# Side-chain preferences of a minibinder against a DUF3800 protein

A methionine on a surface loop marks this site on a bacterial DUF3800 domain-containing protein. Phenylalanines and valines lie near it, along with asparagines and lysines. A helical minibinder of 69 residues faces this patch. All structures and binding effects described here are computed predictions, not measurements.

Target sequence: MDKLKNSLNIYCDESRVENTDSKKMVIGSLFIPRKERDSIVEGLKQIYNKHKFVFELKWTKTNVMFKSYYQDIVDYFVKSDFMQFRCIVVDKTNINYEEYHNDDRELAFFKFYYFMLKVKLLNHNKYYIIIDKKPTRDKNRARSLHYYLSSYILLNNQNCSIKHLQAYDSKENILLQLTDYLTGLVGYAVNNRNKKNAKSEMVVYLKDKLRIKSFNSSTPLSENKFNIFVWKDIDEKDS

Starting binder sequence: MNFQELFNFILSYLRKKGYPINEKNLKKSVRKFKKDMGPYLTDDMKFVVELLLETSPKSLWKSFSRYLN

Computed backbone of the complex, before any changes:
Amino acid sequence: MDKLKNSLNIYCDESRVENTDSKKMVIGSLFIPRKERDSIVEGLKQIYNKHKFVFELKWTKTNVMFKSYYQDIVDYFVKSDFMQFRCIVVDKTNINYEEYHNDDRELAFFKFYYFMLKVKLLNHNKYYIIIDKKPTRDKNRARSLHYYLSSYILLNNQNCSIKHLQAYDSKENILLQLTDYLTGLVGYAVNNRNKKNAKSEMVVYLKDKLRIKSFNSSTPLSENKFNIFVWKDIDEKDS
Amino acid sequence: MNFQELFNFILSYLRKKGYPINEKNLKKSVRKFKKDMGPYLTDDMKFVVELLLETSPKSLWKSFSRYLN
Repeated sequence: MDKLKNSLNIYCDESRVENTDSKKMVIGSLFIPRKERDSIVEGLKQIYNKHKFVFELKWTKTNVMFKSYYQDIVDYFVKSDFMQFRCIVVDKTNINYEEYHNDDRELAFFKFYYFMLKVKLLNHNKYYIIIDKKPTRDKNRARSLHYYLSSYILLNNQNCSIKHLQAYDSKENILLQLTDYLTGLVGYAVNNRNKKNAKSEMVVYLKDKLRIKSFNSSTPLSENKFNIFVWKDIDEKDS
Repeated sequence: MNFQELFNFILSYLRKKGYPINEKNLKKSVRKFKKDMGPYLTDDMKFVVELLLETSPKSLWKSFSRYLN
């Protein structure tokens, strides 16, 4: 936590939000100090060039032929003192849509963004949030999310600020690609049982490297490297 | 077979068949590879070939130029 002070970039992505075959969705966030961004990107590019890789790093494209590259990327993330990941896992059947209008579905998702970020937002820190640009999404989504998160920060008396929230093309941002990979991996793990395929192998690989037993259970808040928050509707009402 | 071996296999096949390897024609040549060799490729190999064909001719050329010579 002390290594992530002052000014931080947060890269966010979502998995299985609109997928009707999946019961659970995941929102993920990758925290990086702004001053360390260029060296982290250079390290990721060196792995890309070592393997002569030519594609985006994307979870959905996970394939056995890409395995050694993916393992090196995961190793780089796990070994880094400057990269931290937190995600929120939401069972979509637990969302009370009757309390929301169609436009309010986006606001419901923004609430989960805040729940994911809240405990990582430290006093006196400045945050720069980068989300993936989606061609099929509202052009004002980034602006609305920025407003919502800033409002909730004030309502919860947190002394920090979101200086920018902008959408970027993931094709040109390797840190958004890494965020996609980690978020998608958790999304796969929470919606599928172990299978004999490349995706399941990567789930096991990351789980072993992090020394965690399951992506289906909340991790303790003291776990800064890779933190999982499994949201339950009762957490809003009683917890 | 890994990803690098697949790229080299594709290039070897294109050279053997005389299919052009240049920025203008590489995408057509890879389509011909897929048509000729598709029945013999594993599902993982087919997936990678399809992924290559989803890219622009400029991006495809940049990708393969890393494997030339």

Each step makes one or more replacements in the best design so far, and only a predicted gain is carried forward. Replacements are always in the binder.

## Helix 1 and the loop around target M65

Step 1 makes F7S in helix 1, where the phenylalanine rests against target V54. The result is a predicted loss, and the variant cannot be placed reliably on the target. A small polar serine may be a poor substitute for a nonpolar side chain here, either at the interface or within the binder's fold.

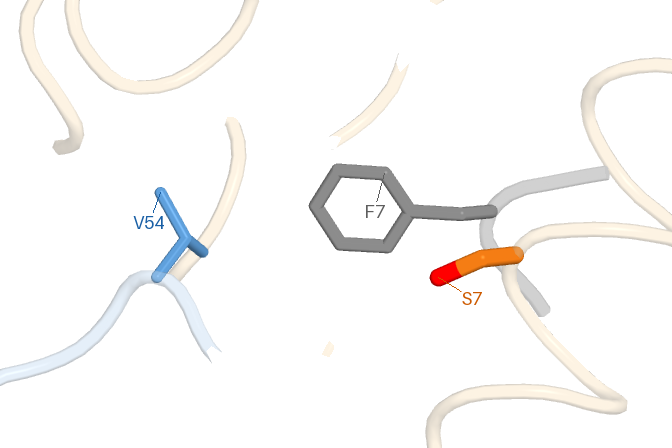
F7S beside target V54, with the old side chain in gray, the new one in orange and the target residue in blue. Here and below, any dashes link polar atoms that lie close in one sampled model; the discussion ignores those that don't recur across predictions.

Step 2 tests F3Y. Binder F3 lies against target K52, F53, M65 and F66, and its backbone hydrogen-bonds to that of M65. Predicted binding is essentially unchanged, so F3 stays. Tyrosine keeps the same neighbors and adds a hydrogen bond to the target H51 backbone. This may be offset at target M65, which loses both the backbone bond and its contact with binder M1.

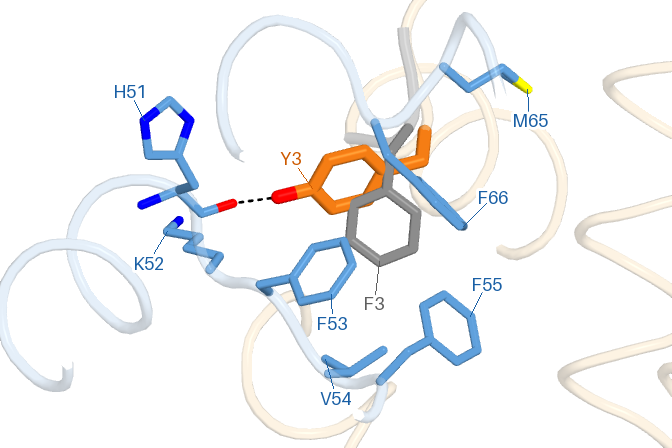
F3Y among target H51, K52, F53, M65 and F66.

In step 3, F47Q replaces a helix 3 ring that leans on target K61 and N63. It brings a predicted gain and is carried forward. Glutamine hydrogen-bonds to target N63, suggesting that this polar edge suits an amide better than an aromatic ring. Binder D44 now bonds to N63 through its backbone, and binder F3 loses its backbone bond to target M65.

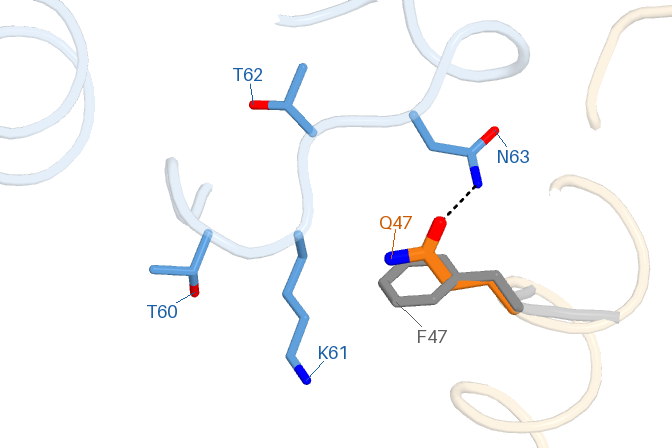
F47Q beside target T60, K61, T62 and N63.

Step 4 combines F3V, L6F, L51F and R66K. On the target, F3 touches K52, F53, M65 and F66, L6 touches M65, and L51 meets F55, K61 and F66. Binder R66 lies along target K52 and hydrogen-bonds to N49 and the F53 backbone. A large predicted loss follows, with no dependable model of the complex. The new rings may crowd spaces that fit leucine, but no single replacement can be blamed.

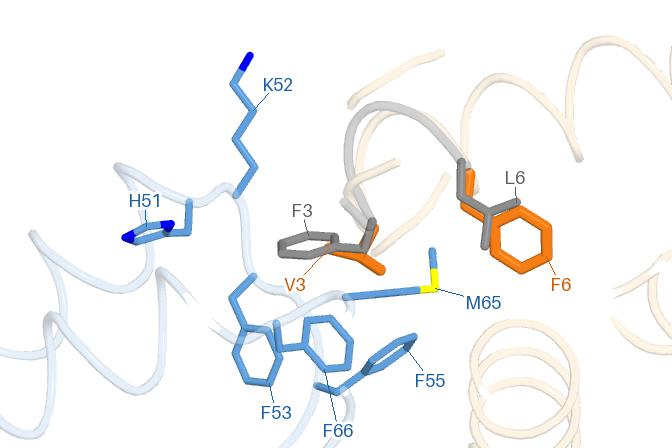
F3V and L6F with target H51, K52, F53, F55, M65 and F66.

## The faces of helices 3 and 4

Step 5, S63G, removes a helix 4 side chain that sits against target V54. The outcome is a predicted gain, and glycine joins the best design so far. It only grazes V54, while the backbone bond between binder F3 and target M65 returns. Removing the side chain may let the binder settle differently, although the local contacts do not explain the gain.

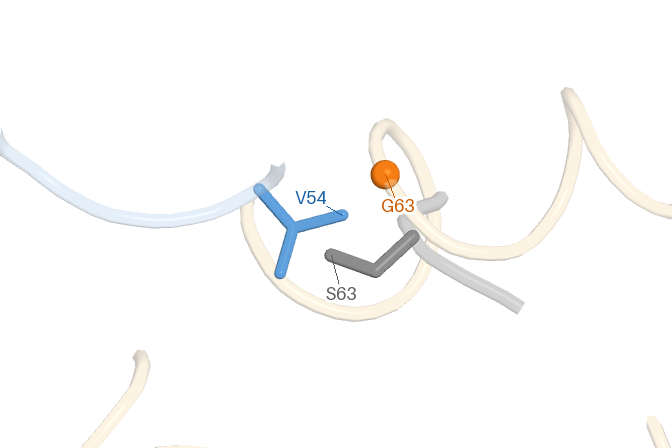
S63G next to target V54.

Step 6 makes Q47K, replacing the glutamine that hydrogen-bonds to target N63. This gives a predicted loss, and glutamine stays. Lysine makes only marginal contact with N63 and does not keep the bond. Its positive charge may also be unwelcome so near target K61.

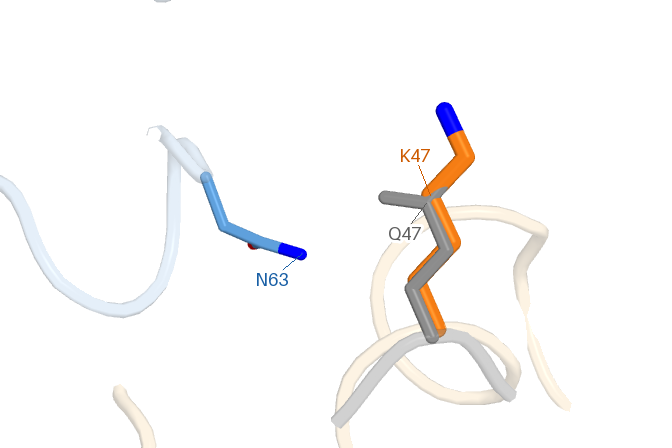
Q47K next to target N63.

Step 7 pairs D44E with Y67I. Binder D44 touches target V64 and M65 and bonds through its backbone to N63, while binder Y67 rests on target K52 and hydrogen-bonds to its backbone. The pair produces a predicted loss. Glutamate keeps the N63 and V64 contacts but leaves M65, and isoleucine has no lasting contact with the target. Either change could account for the loss.

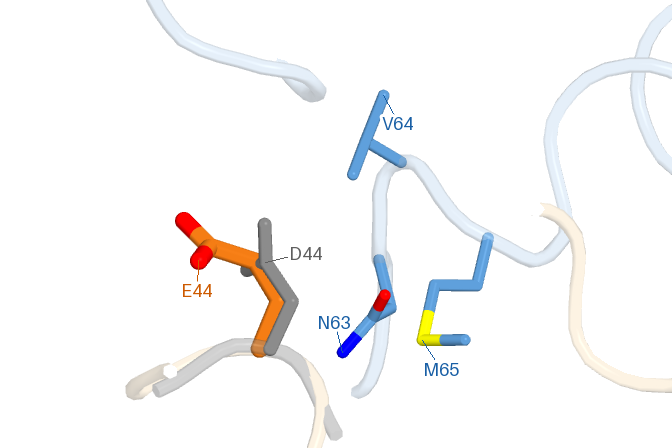
D44E beside target N63, V64 and M65.

Step 8 brings together D44E, L51V, E54D and G63S. Binder D44 meets target N63, V64 and M65, and binder L51 meets target F55, K61 and F66. Binder E54 and G63 just brush target K61 and V54, respectively. The predicted loss is large, and the variant's position on the target becomes uncertain. G63S undoes a favorable replacement and valine may underfill the leucine's space, but the contributions cannot be separated.

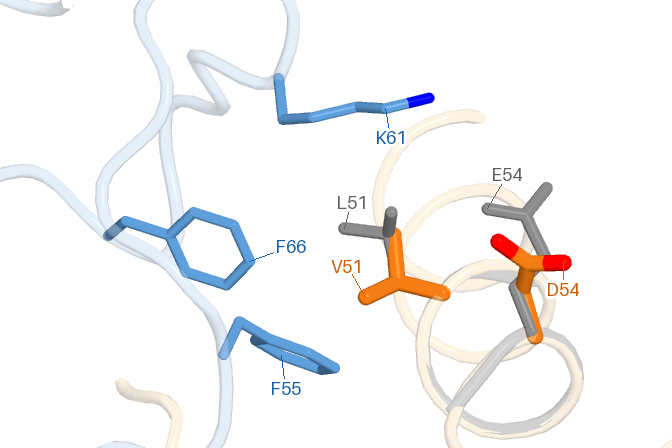
L51V and E54D near target F55, K61 and F66, with the variant superimposed on the earlier design's pose.

## Target F55 and the polar rim

Step 9 joins F7V to T55E. Binder F7 now touches target V54 and F55, whereas binder T55, in a loop, scarcely reaches target F55. Together they yield a predicted gain, and both are kept. Valine makes no persistent target contact, but glutamate lies against the target F55 ring, probably through its methylene groups. Binder F3 shifts its packing from target K52 and M65 to V54 and F55, and binder Q4 settles against target H51. The gain may reflect this repacking, though neither replacement is tested alone.

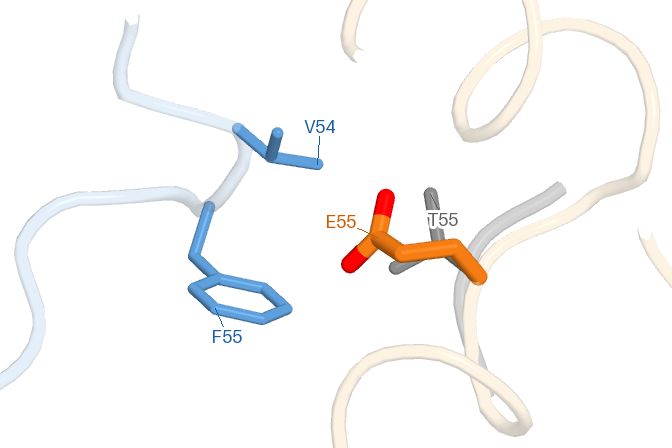
T55E beside target V54 and F55.

In step 10, F3G removes the ring that now contacts target F53, V54, F55 and F66. Predicted binding stays about level, so F3 is retained. Glycine preserves the backbone bond to target M65, binder E55 forms a salt bridge with target K61, and binder Y67 reaches target V54. These additions may balance the missing ring, the lost bonds from binder D44 and Q47 to target N63, and the lost contact of binder V48 with target F66.

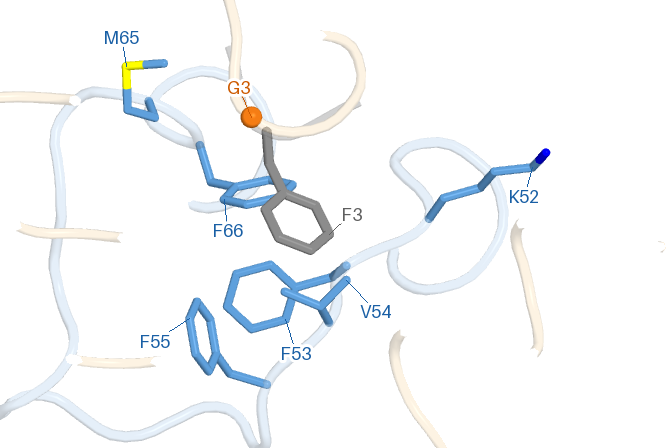
F3G among target K52, F53, V54, F55, M65 and F66.

Step 11 introduces S59D at a helix 4 position with no regular target contact. There is no appreciable predicted change, and serine stays. Aspartate forms a salt bridge with target K171, and the backbone of binder R66 gains a bond to target K52. A salt bridge at the rim may do little more than repay the cost of drawing its charges away from water.

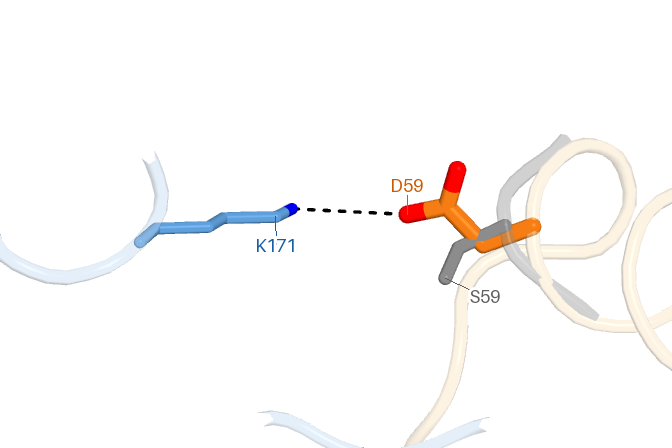
S59D next to target K171.

Step 12 combines L51I and R66M. Binder L51 contacts target F55, K61 and F66. Binder R66 lies against target Y48 and K52 and hydrogen-bonds to N49 and to the backbones of N49 and F53. The variant shows a large predicted loss. Isoleucine keeps the leucine's partners, whereas methionine retains only the K52 contact. The missing hydrogen bonds are a likely cause, although a poorer fit of isoleucine cannot be excluded.

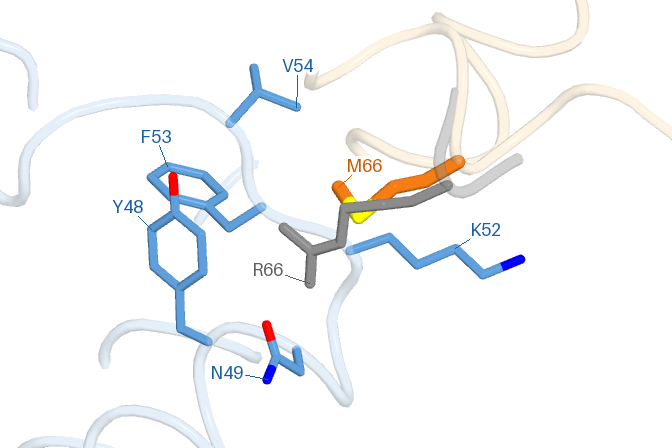
R66M with target Y48, N49, K52, F53 and V54.

Step 13 makes R66K alone, replacing the same arginine beside target Y48, N49, K52 and F53. The prediction hardly moves, and arginine remains. Lysine gives up Y48 and N49, but it still lies along K52, bonds to the F53 backbone and adds a bond from its own backbone to K52. A long, positively charged hydrogen-bond donor seems sufficient, which suggests that R66K alone does not explain step 4.

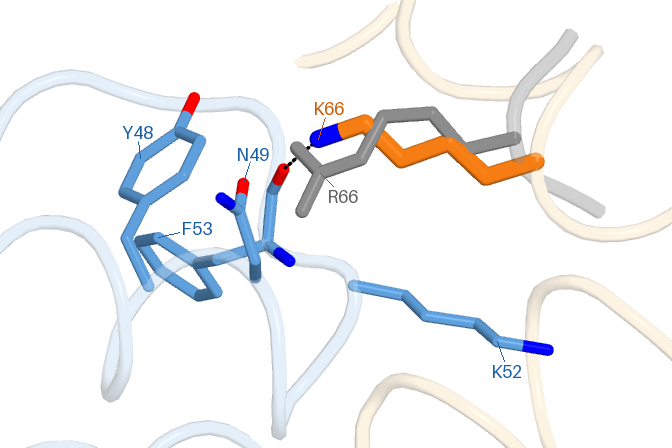
R66K with target Y48, N49, K52 and F53.

Step 14, E55M, exchanges the glutamate resting on target F55. It gives neither a predicted gain nor a loss, so glutamate stays. Methionine touches both target V54 and F55, and binder R66 gains hydrogen bonding to target K52. In this design, reaching the ring may matter more than carrying a charge.

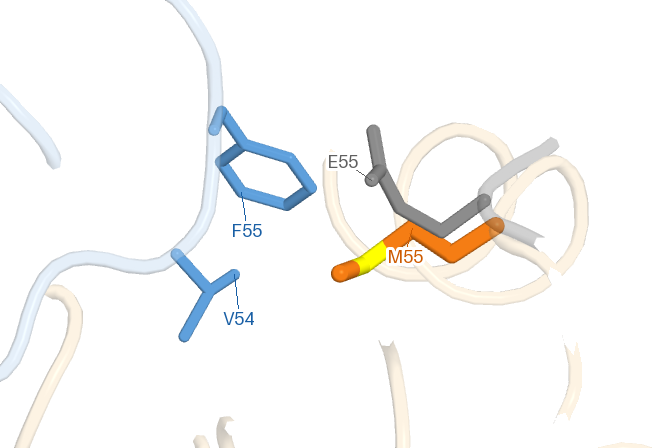
E55M beside target V54 and F55.

## The terminal helices and the edges of the site

Step 15 couples L6K with R66A. Binder L6 rests on target M65, and binder R66 engages target Y48, N49, K52 and F53. A large predicted loss results, and no trustworthy bound arrangement emerges. Lysine brings a charge to a nonpolar contact, and alanine cannot supply the arginine's side-chain bonds, so either or both may be responsible.

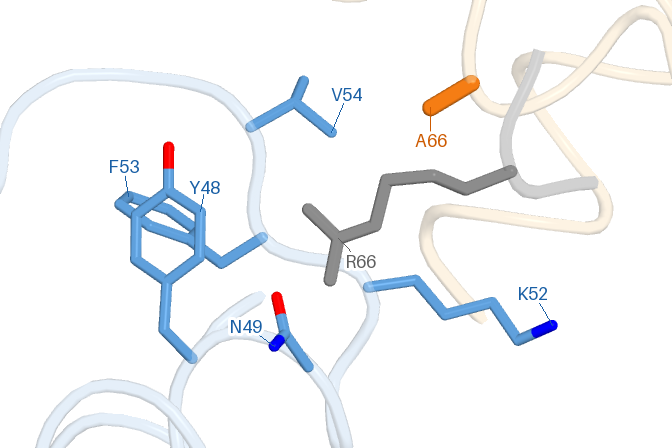
R66A with target Y48, N49, K52, F53 and V54.

Step 16 combines F3G, Y40K, Q47E and S59D. Binder F3 contacts target F53, V54, F55 and F66, and binder Q47 bonds to target N63. Binder Y40 and S59 have no consistent target partners. The set delivers a predicted gain and is carried forward.

Glycine keeps the backbone bond to target M65, and binder K40 has no lasting target contact. Binder E47 only skims target T62, N63 and V64. Binder D59 and E55 form salt bridges with target K171 and K61, respectively, and binder Y67 reaches target V54. Binder D44 loses its bond to target N63, and binder V48 and L51 leave target F66. Since F3G and S59D are each neutral alone, the gain may come from their combination or from the other replacements, perhaps through a better charge match with the target's lysines.

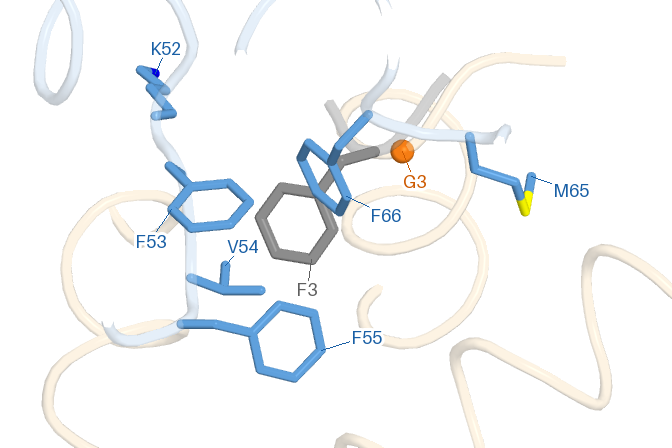
F3G beside target K52, F53, V54, F55, M65 and F66.

Step 17 pairs N2Y with Y67D. Binder N2 lightly brushes target M65, while binder Y67 lies against target K52 and V54 and bonds to the K52 backbone. The pair causes a large predicted loss. The new tyrosine remains marginal to M65, and aspartate touches K52 without the bond or the V54 contact. Binder Q4 trades its hold on target H51 for contact with K52, and binder V7 reaches target V54. Removal of Y67 is the likelier cause, though it is not isolated.

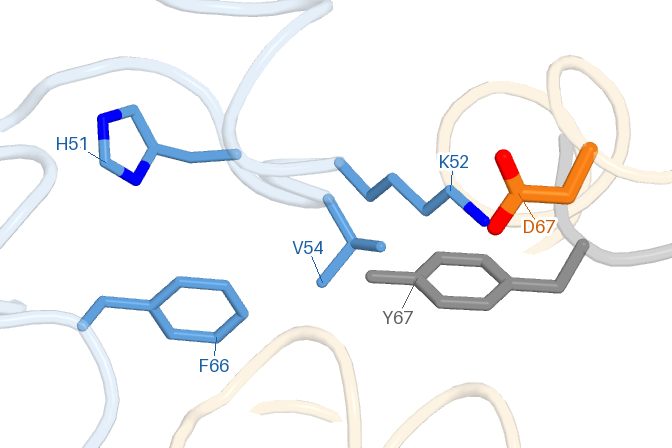
Y67D with target H51, K52, V54 and F66.

## The whole interface

The best design overall comes from step 16. It differs from the start by F3G, F7V, Y40K, F47E, T55E, S59D and S63G, and it shows a large predicted gain with a confidently modelled interface.

Final binder sequence: MNGQELVNFILSYLRKKGYPINEKNLKKSVRKFKKDMGPKLTDDMKEVVELLLEESPKDLWKGFSRYLN

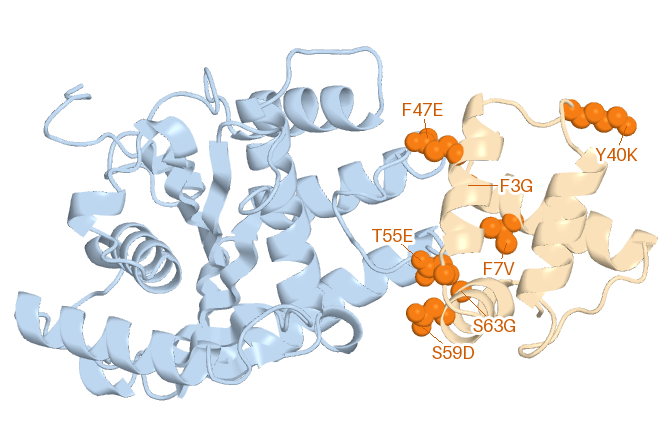
The final complex, with the target in pale blue, the binder in pale orange and the side chains that differ from the start as orange spheres.

The predictions favor a nonpolar center, with binder M1, L6, M45 and V48 against target M65, and binder V48, L51 and L52 against target F55. Binder position 3 can hold the target M65 backbone without any side chain. Glycine is preferred to serine at position 63, and position 7 appears to need nonpolar character more than size.

At the rim, the predictions favor arginine or lysine at binder position 66 and tyrosine at 67, which bond to the target backbone at F53 and K52. Position 55 suits a side chain long enough to reach target F55. Acidic residues at 55 and 59 can pair with target K61 and K171, though neither charge shows a benefit alone. Position 47 suits glutamine or, in combination with other replacements, glutamate.

The clearest choices to avoid in the binder are serine at 7 and lysine or phenylalanine at 47. Replacing L6, D44, L51 or Y67, or removing the positive donor at 66, also accompanies predicted losses, although that evidence comes only from combined replacements.